Antibody Fv variants against a Sagittula YCII-related domain

The target was a YCII-related domain-containing protein from Sagittula.

Target sequence: MLIPEGHHLFIIDLTYVAGAEKIDLHRTAHMAFVATCLADGFILLSGPKVPRDGGVIVAVARDLAAAQARMAEDPFVIHGLVAVTYTEVDPGTRHPTLRDL

Starting Fv, with the heavy and light chains each numbered sequentially: VH: QVQLVQSGAEVKKPGASVKVSCRASGYRVELHPTSWVRQAPGQGLEWMGWIFPLARMKDYSQKLQGRVTMTTDTSTNTVYMELRTLQSDDTAVYYCARQDVYYPGRKKDSSYFVWGQGTTVTVSS VL: DVVMTQSPLSLPVTLGQPASISCRSSQSLLDEYGVIYLNWFQQGPGQSPRRLIYKASNRDSGVPDRFSGSGSGTDFTLKISRVEAEDVGVYYCMQDLPLKLTFGGGTKVEIK

Backbone model:
């Protein structure tokens, strides 16, 4: 079960606040953070926004504090390269192919 | 638990190509960089390059740039290394290895750097 | 590119005695967060390499405590407190900063 009882989804919006050169410098480290989080179940999916002024992370956490604590490890956050907003979602309505999340 | 199993030994003529497979179990190849490293008889370890599918990134050693291609097949959880225009000094044991990637601020320590068993490639006329 | 220089190239040892292997990098392997990107590998005869030490001083899982690593910046040492017969083989230092791997030339440890 990818969303355990007592956990919510977090839609985490990252908007670039630094130039492309600085973002590119830290991109590999950021993707390492994303890969680690995919492997341990914090992140369910992520990708660049369209248009590409940042990215979105769909994450699972018990509460906002836990989601924020984990995002504090993100190199983009550490280096002040993104503005971050969080939307907490209780995902009660689901497409049938996603019912086991 | 984490394991890399490579394809079998190959004998090639100069000018041919070789494609070595590296099948992973216990993890997804998309989530970790995989390096390829070779070792000529009696010699040290020589890095060839890496592929990191999640990041859509690859990098090859300058010595092998233009002759080597690394790819993945996510349906079989397999990484491939192809070396073209083989010469006799390409005779070596070829290893795949799963890298762990450290990033600033990482709390959990992931300590596994795992090697495949090696694939002997012999290039002779 | 980082250059890794290992010494000695050959290290004949007596069973039960200590052994020490040095590794020097052409640039610092310490990042801004205090992480040191230095690893030590052992390769027994006819075998794949296995990692012994990561982050300069941490023993990998299953590695005996007679192996220890030390160093910071550009100068690193692997020590074996008492050499056992199973310790023969070639030892490599390796840096992985950022993701490119660079190996030292290797140190062949053999029982004299």
């Amino acid at each position: 079960m990818l969303i355990p009882e007592g956990h919510h989804l977090f839609i985490i919006d990252l908007t670039y606040v630094a130039g492309a050169e600085k973002i590119d410098l830290h991109r590999t480290a950021h993707m390492a953070f994303v890969a680690t989080c995919l492997a341990d179940g914090f992140i369910l999916l992520s990708g660049p926004k369209v248009p590409r002024d940042g990215g979105v992370i769909v994450a699972v956490a018990r509460d906002l504090a836990a989601a924020q604590a984990r995002m504090a490890e993100d190199p983009f956050v550490i280096h002040g390269l993104v503005a971050v907003t969080y939307t907490e979602v209780d995902p009660g309505t689901r497409h049938p192919t996603l019912r086991d999340l | 638990q984490v394991q890399l199993v490579q394809s079998g030994a190959e004998v090639k003529k100069p000018g041919a190509s070789v494609k070595v497979s590296c099948r992973a179990s216990g993890y997804r190849v998309e989530l970790h960089p995989t390096s390829w490293v070779r070792q000529a008889p009696g010699q040290g370890l020589e890095w060839m390059g890496w592929i990191f599918p999640l990041a859509r990134m690859k990098d090859y050693s300058q010595k092998l740039q233009g002759r080597v291609t690394m790819t993945t097949d996510t349906s079989t959880n397999t990484v491939y290394m192809e070396l073209r225009t083989l010469q006799s000094d390409d005779t070596a044991v070829y290893y795949c290895a799963r890298q762990d990637v450290y990033y600033p601020g990482r709390k959990k320590d992931s300590s596994y750097f795992v090697w495949g068993q090696g694939t002997t490639v012999t290039v002779s006329s | 590119d980082v250059v890794m220089t290992q010494s000695p190239l050959s290290l004949p040892v007596t069973l039960g005695q200590p052994a020490s292997i040095s590794c020097r990098s052409s640039q610092s392997l310490l990042d801004e967060y205090g992480v040191i990107y230095l690893n030590w590998f052992q390769q027994g005869p006819g075998q794949s390499p296995r990692r012994l030490i990561y982050k300069a001083s941490n023993r990998d899982s299953g590695v005996p405590d007679r192996f220890s690593g030390s160093g910071s910046g550009t100068d690193f040492t692997l020590k074996i407190s008492r050499v056992e017969a199973e310790d023969v083989g070639v030892y490599y230092c390796m840096q992985d900063l950022p993701l490119k791997l660079t190996f030292g030339g290797g140190t062949k440890v053999e029982i004299k």

Nothing was measured in a lab: every structure and every effect described here was a computed prediction.

With heavy L31A + G105Y + K107I, predicted binding weakened sharply, and the starting Fv remained the working design. Heavy Leu31 in CDR-H1 had rested against the target's Ala35, Leu38 and Ala39. In CDR-H3, Lys107 had lain against target Glu73, which Gly105 grazed. The variant could not be placed reliably. Lost nonpolar surface, crowding at the glycine and removal of a positive charge near Glu73 were all possible causes.

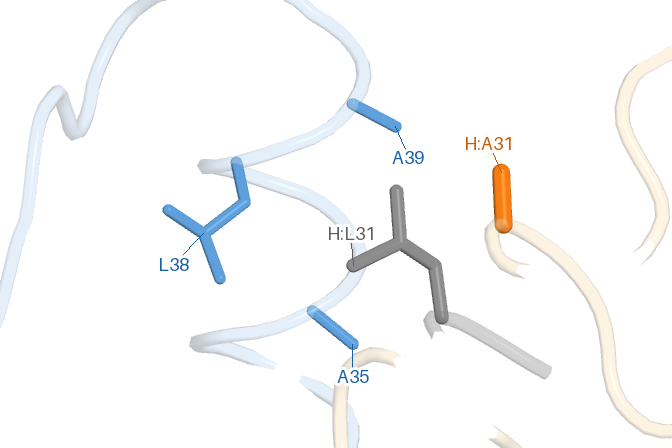
Heavy L31A beside target Ala35, Leu38 and Ala39, with the old side chain gray, the new one orange and the target's residues blue. Here and below, any dashes link polar atoms that lie close in one sampled model; a bond that most other predictions lack is treated as absent in the text.

Heavy L31F + H32F + S110W + light Y33D made the Fv a better predicted binder and became the working design. Heavy Phe31 covered target Ala35 and Leu38, heavy Trp110 reached target Thr36, and heavy Phe32 made no steady contact. Light Asp33 in CDR-L1 gave up the tyrosine's packing but kept its hydrogen bond to target His79, a suitable partner for a carboxylate. Heavy Lys107 also formed a salt bridge with target Glu73. No single swap could be credited.

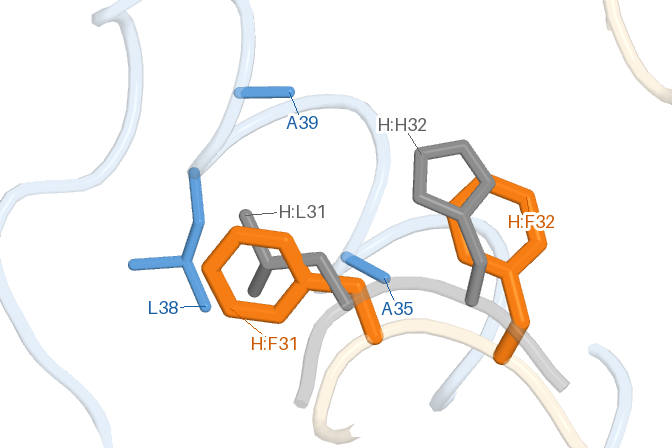
Heavy L31F + H32F, shown with target Ala35, Leu38 and Ala39.

The predicted consequence of heavy P33I + P104S + Y112K was roughly preserved binding, so the working design stood. Heavy Pro104 had packed against target Ile78, whereas the polar serine only brushed it. Heavy Ile33 just reached target Thr28, heavy Val101 lost that residue, and position 112 stayed out of contact. These shifts apparently mattered little or canceled out.

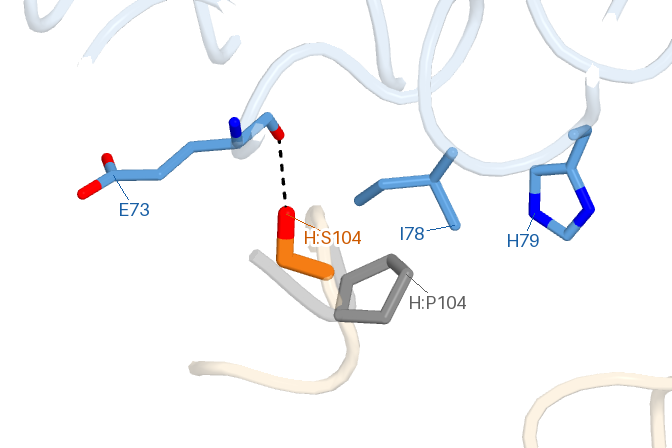
Heavy P104S near target Glu73, Ile78 and His79.

What heavy Y103R + light E32R + L99I did to modeled binding was weaken it greatly, and the variant was dropped. Heavy Tyr103 had lain on the target's Ala32, Phe33 and Pro75, light Glu32 had hydrogen-bonded to its His26 and His79, and light Leu99 had touched its Thr28. No dependable arrangement emerged. Arginine plausibly suited neither the nonpolar patch nor the histidines.

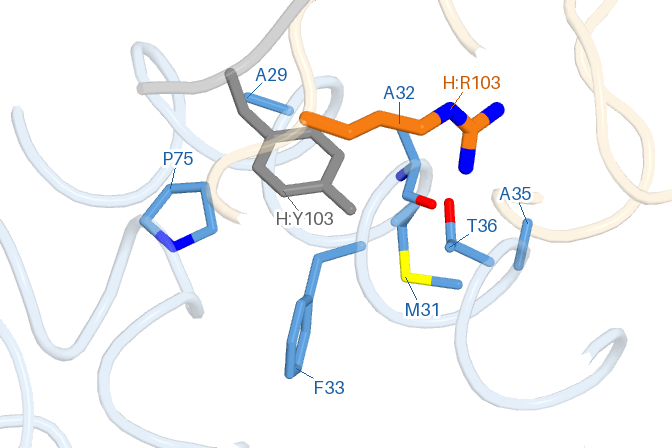
Heavy Y103R laid onto the earlier design's pose, among target residues including Ala32, Phe33 and Pro75.

The computed outcome of heavy Y103F + G105I + light E32M + L99S was a large loss, and the swaps were discarded. Again there was no trustworthy complex to inspect. Heavy Phe103 retained an aromatic ring, but light Met32 lacked the carboxylate that had bonded to the target's histidines. Added bulk at heavy 105 or a smaller side chain at light 99 could also have contributed.

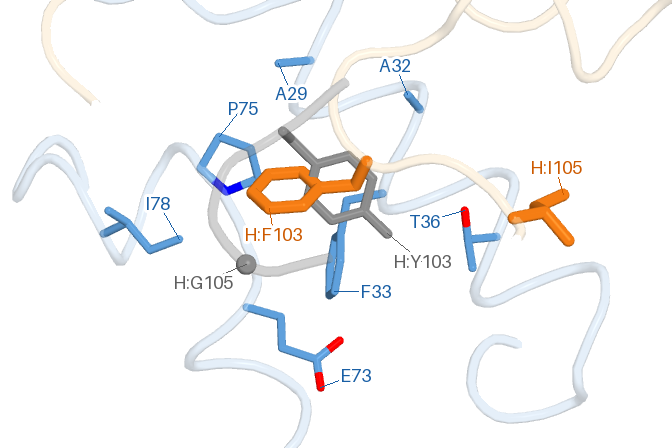
Heavy Y103F + G105I laid onto the earlier design's pose, near target Phe33, Glu73, Pro75 and Ile78.

With heavy P33I + P53H + light V35I, predicted binding improved, and all three swaps entered the working design. None of these positions held a steady target contact before or after, and heavy Val101 lost its contact with target Thr28. The contacts did not explain the gain, though replacing two prolines might have altered the loops.

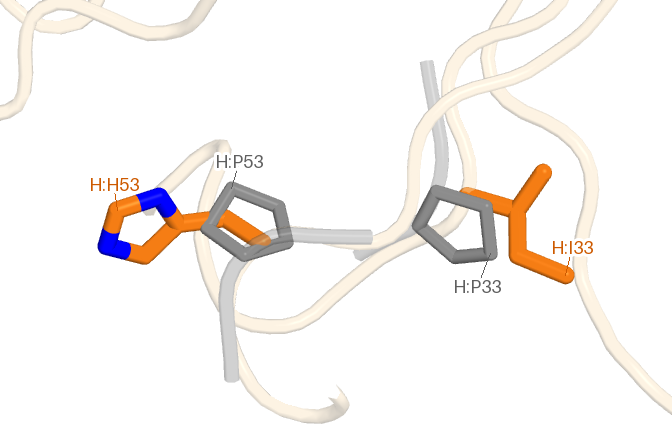
Heavy P33I + P53H, with no target residue close enough to be drawn.

Heavy F31L + F32H + light D33Y + I35V made the Fv a worse predicted binder, and these reversions were not kept. Heavy Leu31 regained target Ala39, and light Tyr33 reached target Ile78 while still bonding to His79. The other two positions made no steady contact. Touching more of the target did not translate into a better prediction.

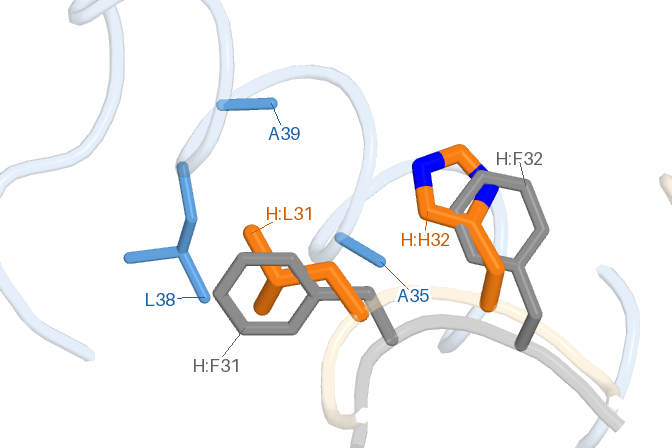
Heavy F31L + F32H, shown with target Ala35, Leu38 and Ala39.

The expected consequence of heavy L54W + P104S + light D33N was much weaker binding, leaving the working design unchanged. Heavy Leu54 in CDR-H2 had fitted against Met31, Ala35 and Leu38 on one face of a target helix. The variant had no reliable placement. Since P104S had been tolerated in another combination, the likelier causes were tryptophan's bulk or the loss of charge beside target His79.

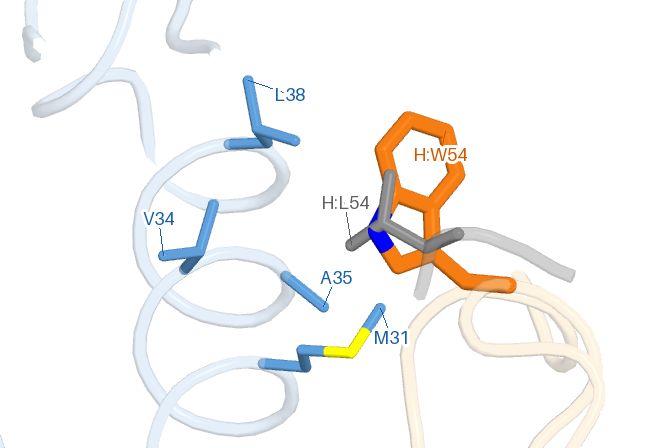
Heavy L54W beside target Met31, Val34, Ala35 and Leu38.

What heavy F52L + L54E + light D33E did to predicted binding was weaken it severely, and the variant was set aside without a credible model of the complex. It removed heavy Phe52's ring from target Met31, put a charge where heavy Leu54 had met the nonpolar helix face, and lengthened the acid that had bonded to target His79. Burying a glutamate seemed the most costly, but that change was not isolated.

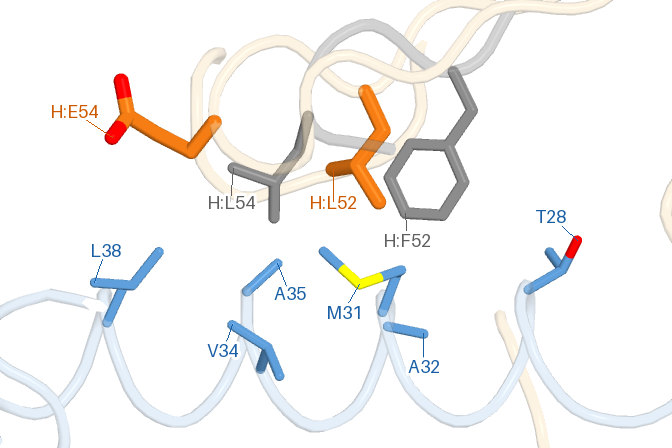
Heavy F52L + L54E, shown with target residues including Met31, Ala35 and Leu38.

The modeled outcome of heavy L54M + A55L + light D33Q was a steep loss, so nothing carried forward. Where the variant would sit was uncertain. Heavy Ala55 had already touched target Met31 and may have had no room to grow. Methionine kept heavy 54 nonpolar, while glutamine removed the charge next to target His79.

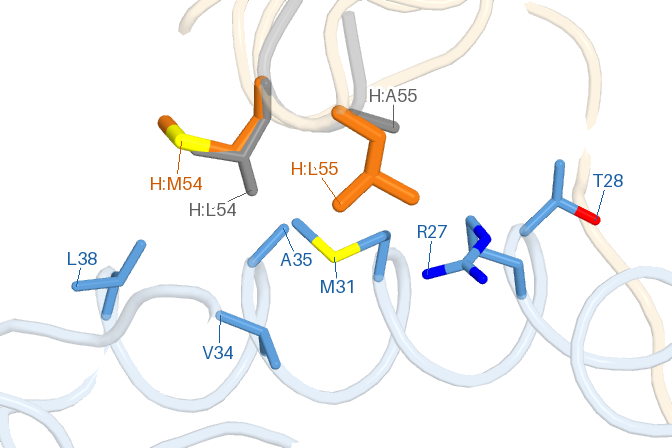
Heavy L54M + A55L laid onto the earlier design's pose, near target Arg27, Met31, Ala35 and Leu38.

With heavy F31L + light D33Y + I35V, predicted binding weakened, and the working design stayed. Heavy Leu31 again added target Ala39. Light Tyr33 kept the bond to target His79, but neighboring Glu32 lost its bond to target His26 and its packing on His79. Heavy Phe32 was retained this time, so the earlier set of reversions had not needed F32H to fare worse.

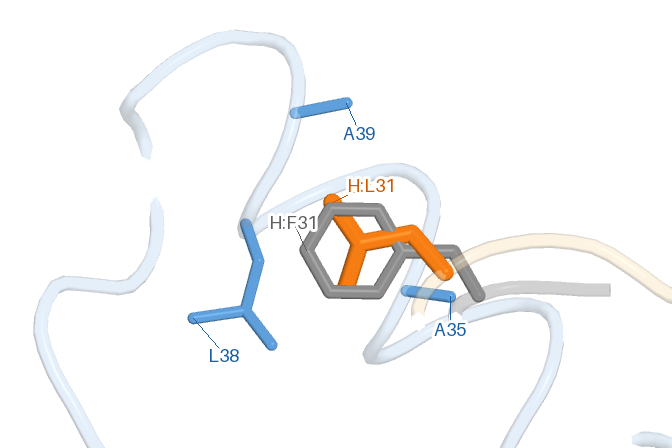
Heavy F31L beside target Ala35, Leu38 and Ala39.

Heavy F31N + light Y37N + L99Q made the Fv a better predicted binder and became the working design. Heavy Asn31 touched only target Ala35, and light Asn37 made no steady contact. Light Gln99 in CDR-L3 stayed against target Thr28, a reasonable neighbor for a polar amide. Light Glu32 gained a salt bridge with target Lys22, which may have outweighed the reduced packing, although the swap responsible was unclear.

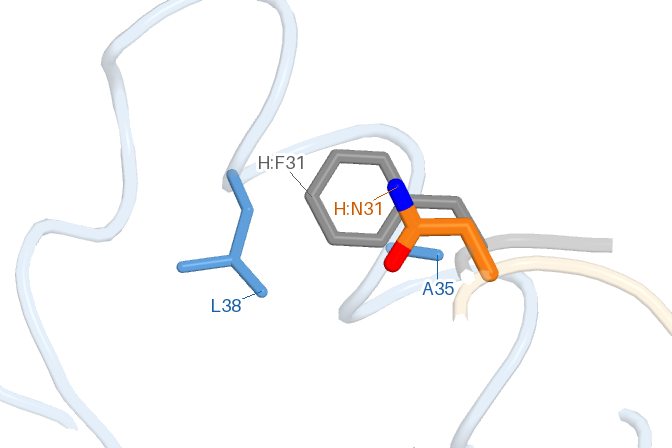
Heavy F31N beside target Ala35 and Leu38.

The computed consequence of heavy I33P + W110S + light N58D + K100T was weakened binding, and the swaps were rejected. None of the replaced residues had a steady target contact in the working design. Heavy Pro33 skimmed target Thr28, while heavy Met57 lost its contact there, suggesting an indirect effect on the loops.

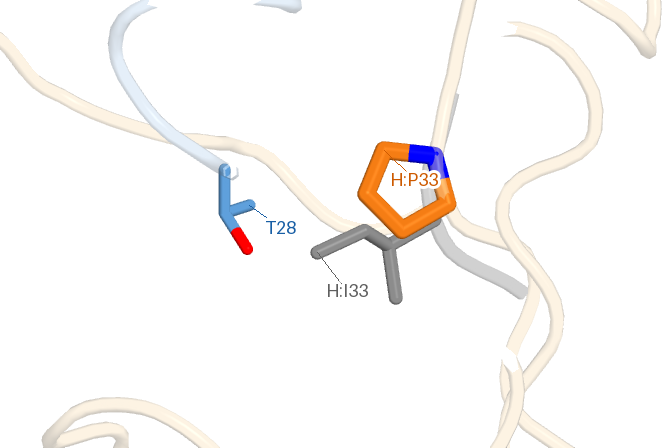
Heavy I33P beside target Thr28.

What heavy N31F + K108T + light P98G did to predicted binding was leave it about the same, and the working design was retained. Heavy Phe31 touched only target Ala35, as the asparagine had, and the other two positions stayed out of contact. Heavy Trp50 and Met57 lost target Thr28 at no evident net cost. This hinted that Asn31 alone had not driven the preceding gain.

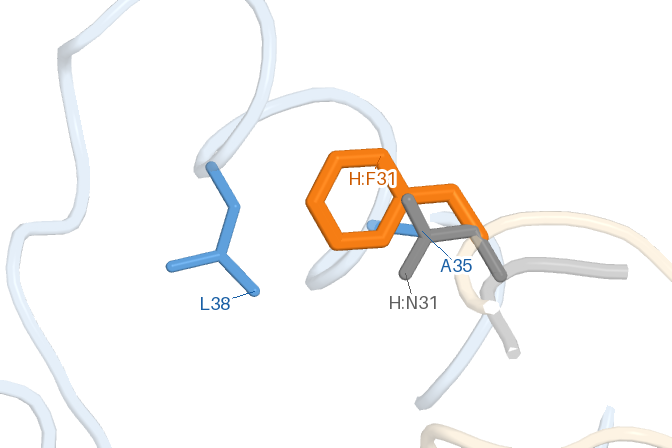
Heavy N31F beside target Ala35 and Leu38.

The predicted outcome of heavy L54M + V101I + G105H was a loss, and the variant was not adopted. Heavy Met54 kept the leucine's partners, Ile101 added target Thr28 to Ala29 and Ala32, and His105 grazed target Glu73 and Ile78. Heavy Trp110 also reached target Thr36 and Ala39. These contacts did not account for the decline, though the larger side chains may have fitted less comfortably.

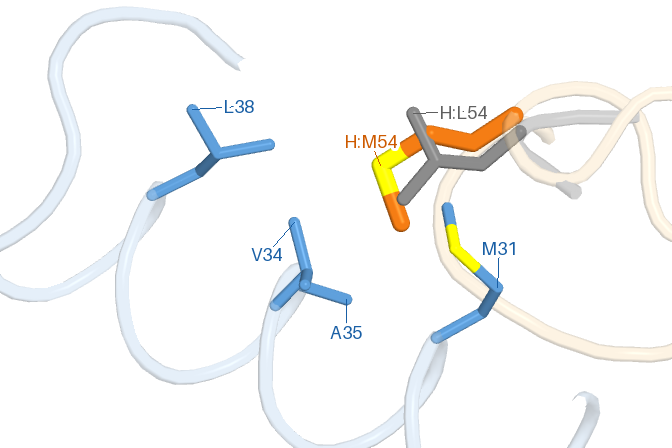
Heavy L54M beside target Met31, Val34, Ala35 and Leu38.

With heavy N31L + light D33Y + Q99L, modeled binding weakened, and the working design was kept. Heavy Leu31 regained target Leu38 and Ala39, and light Leu99 still touched target Thr28. Light Tyr33 bonded to target His26 instead of His79, while heavy Trp50, Met57 and Val101 each lost a contact. Every return to tyrosine had fared worse, but always alongside heavy Leu31, so their effects could not be separated.

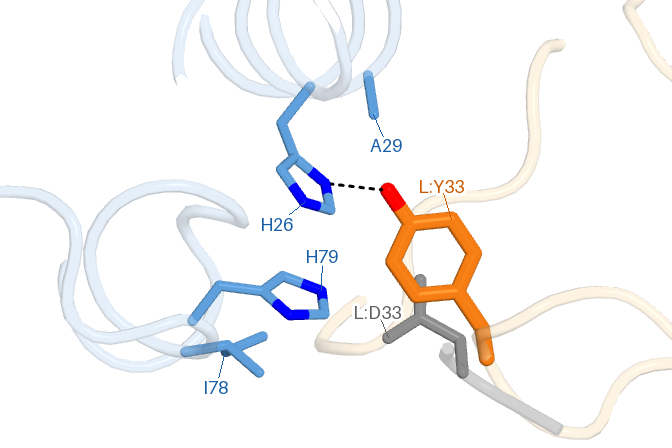
Light D33Y among target His26, Ala29, Ile78 and His79.

Heavy I33N + F52I + V101F + Y103V made the Fv a far worse predicted binder, and the variant was discarded. It yielded no convincing complex. The swaps removed heavy Phe52's ring from target Thr28 and Met31, and Tyr103's ring and hydroxyl from the patch around target Phe33 and Thr36. Phenylalanine may also have been too large where heavy Val101 had met target Ala29 and Ala32.

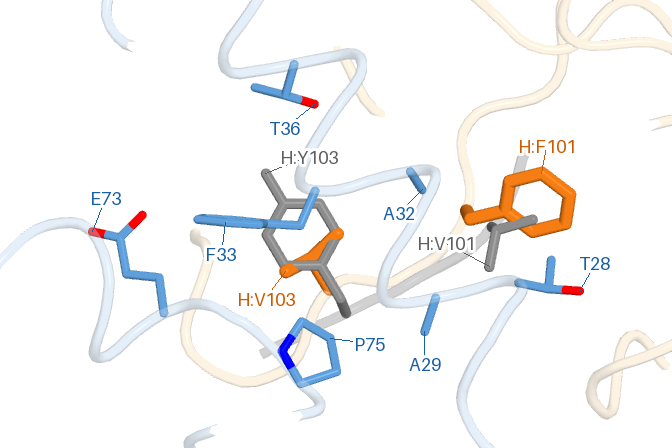
Heavy Y103V + V101F, shown with target residues including Ala29, Ala32, Phe33 and Thr36.

The best design overall carried heavy L31N + H32F + P33I + P53H + S110W and light Y33D + V35I + Y37N + L99Q. Its predicted binding was far better than the starting Fv's, although its modeled interface was only moderately confident.

Final sequence: VH: QVQLVQSGAEVKKPGASVKVSCRASGYRVENFITSWVRQAPGQGLEWMGWIFHLARMKDYSQKLQGRVTMTTDTSTNTVYMELRTLQSDDTAVYYCARQDVYYPGRKKDWSYFVWGQGTTVTVSS VL: DVVMTQSPLSLPVTLGQPASISCRSSQSLLDEDGIINLNWFQQGPGQSPRRLIYKASNRDSGVPDRFSGSGSGTDFTLKISRVEAEDVGVYYCMQDLPQKLTFGGGTKVEIK

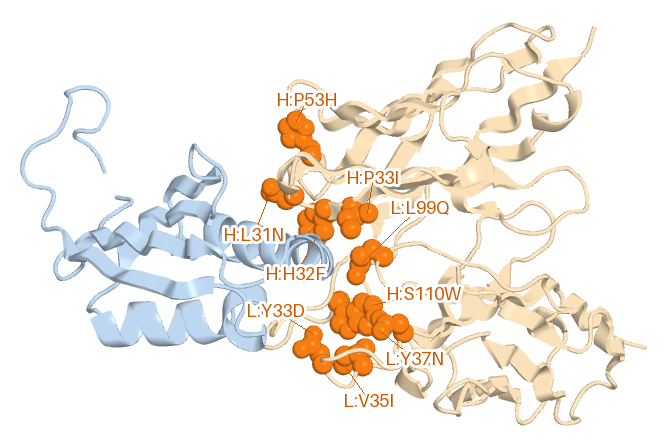
The final complex, with the target pale blue, the binder pale orange and the side chains that differ from the start as orange spheres.

Taken together, the predictions favored nonpolar cover for the target's helix face: heavy Phe52, Leu54 and a small Ala55 around its Met31, Ala35 and Leu38, and a compact heavy Val101 against its Ala29 and Ala32. They favored heavy Tyr103, with its ring on target Ala32, Phe33 and Pro75 and a hydrogen bond to Thr36. At the target's Lys22, His26 and His79, they favored the acidic pair of light Glu32 and Asp33. Heavy 31 accepted asparagine or phenylalanine, and light Gln99 sat acceptably against target Thr28.

The predictions disfavored combinations that put charge on the nonpolar patches, enlarged heavy 54, 55, 101 or 105, or replaced heavy Phe52, heavy Tyr103 or either light-chain acid. Because swaps always came in groups, these preferences remained inferences, and extra contacts alone were a poor guide to improvement.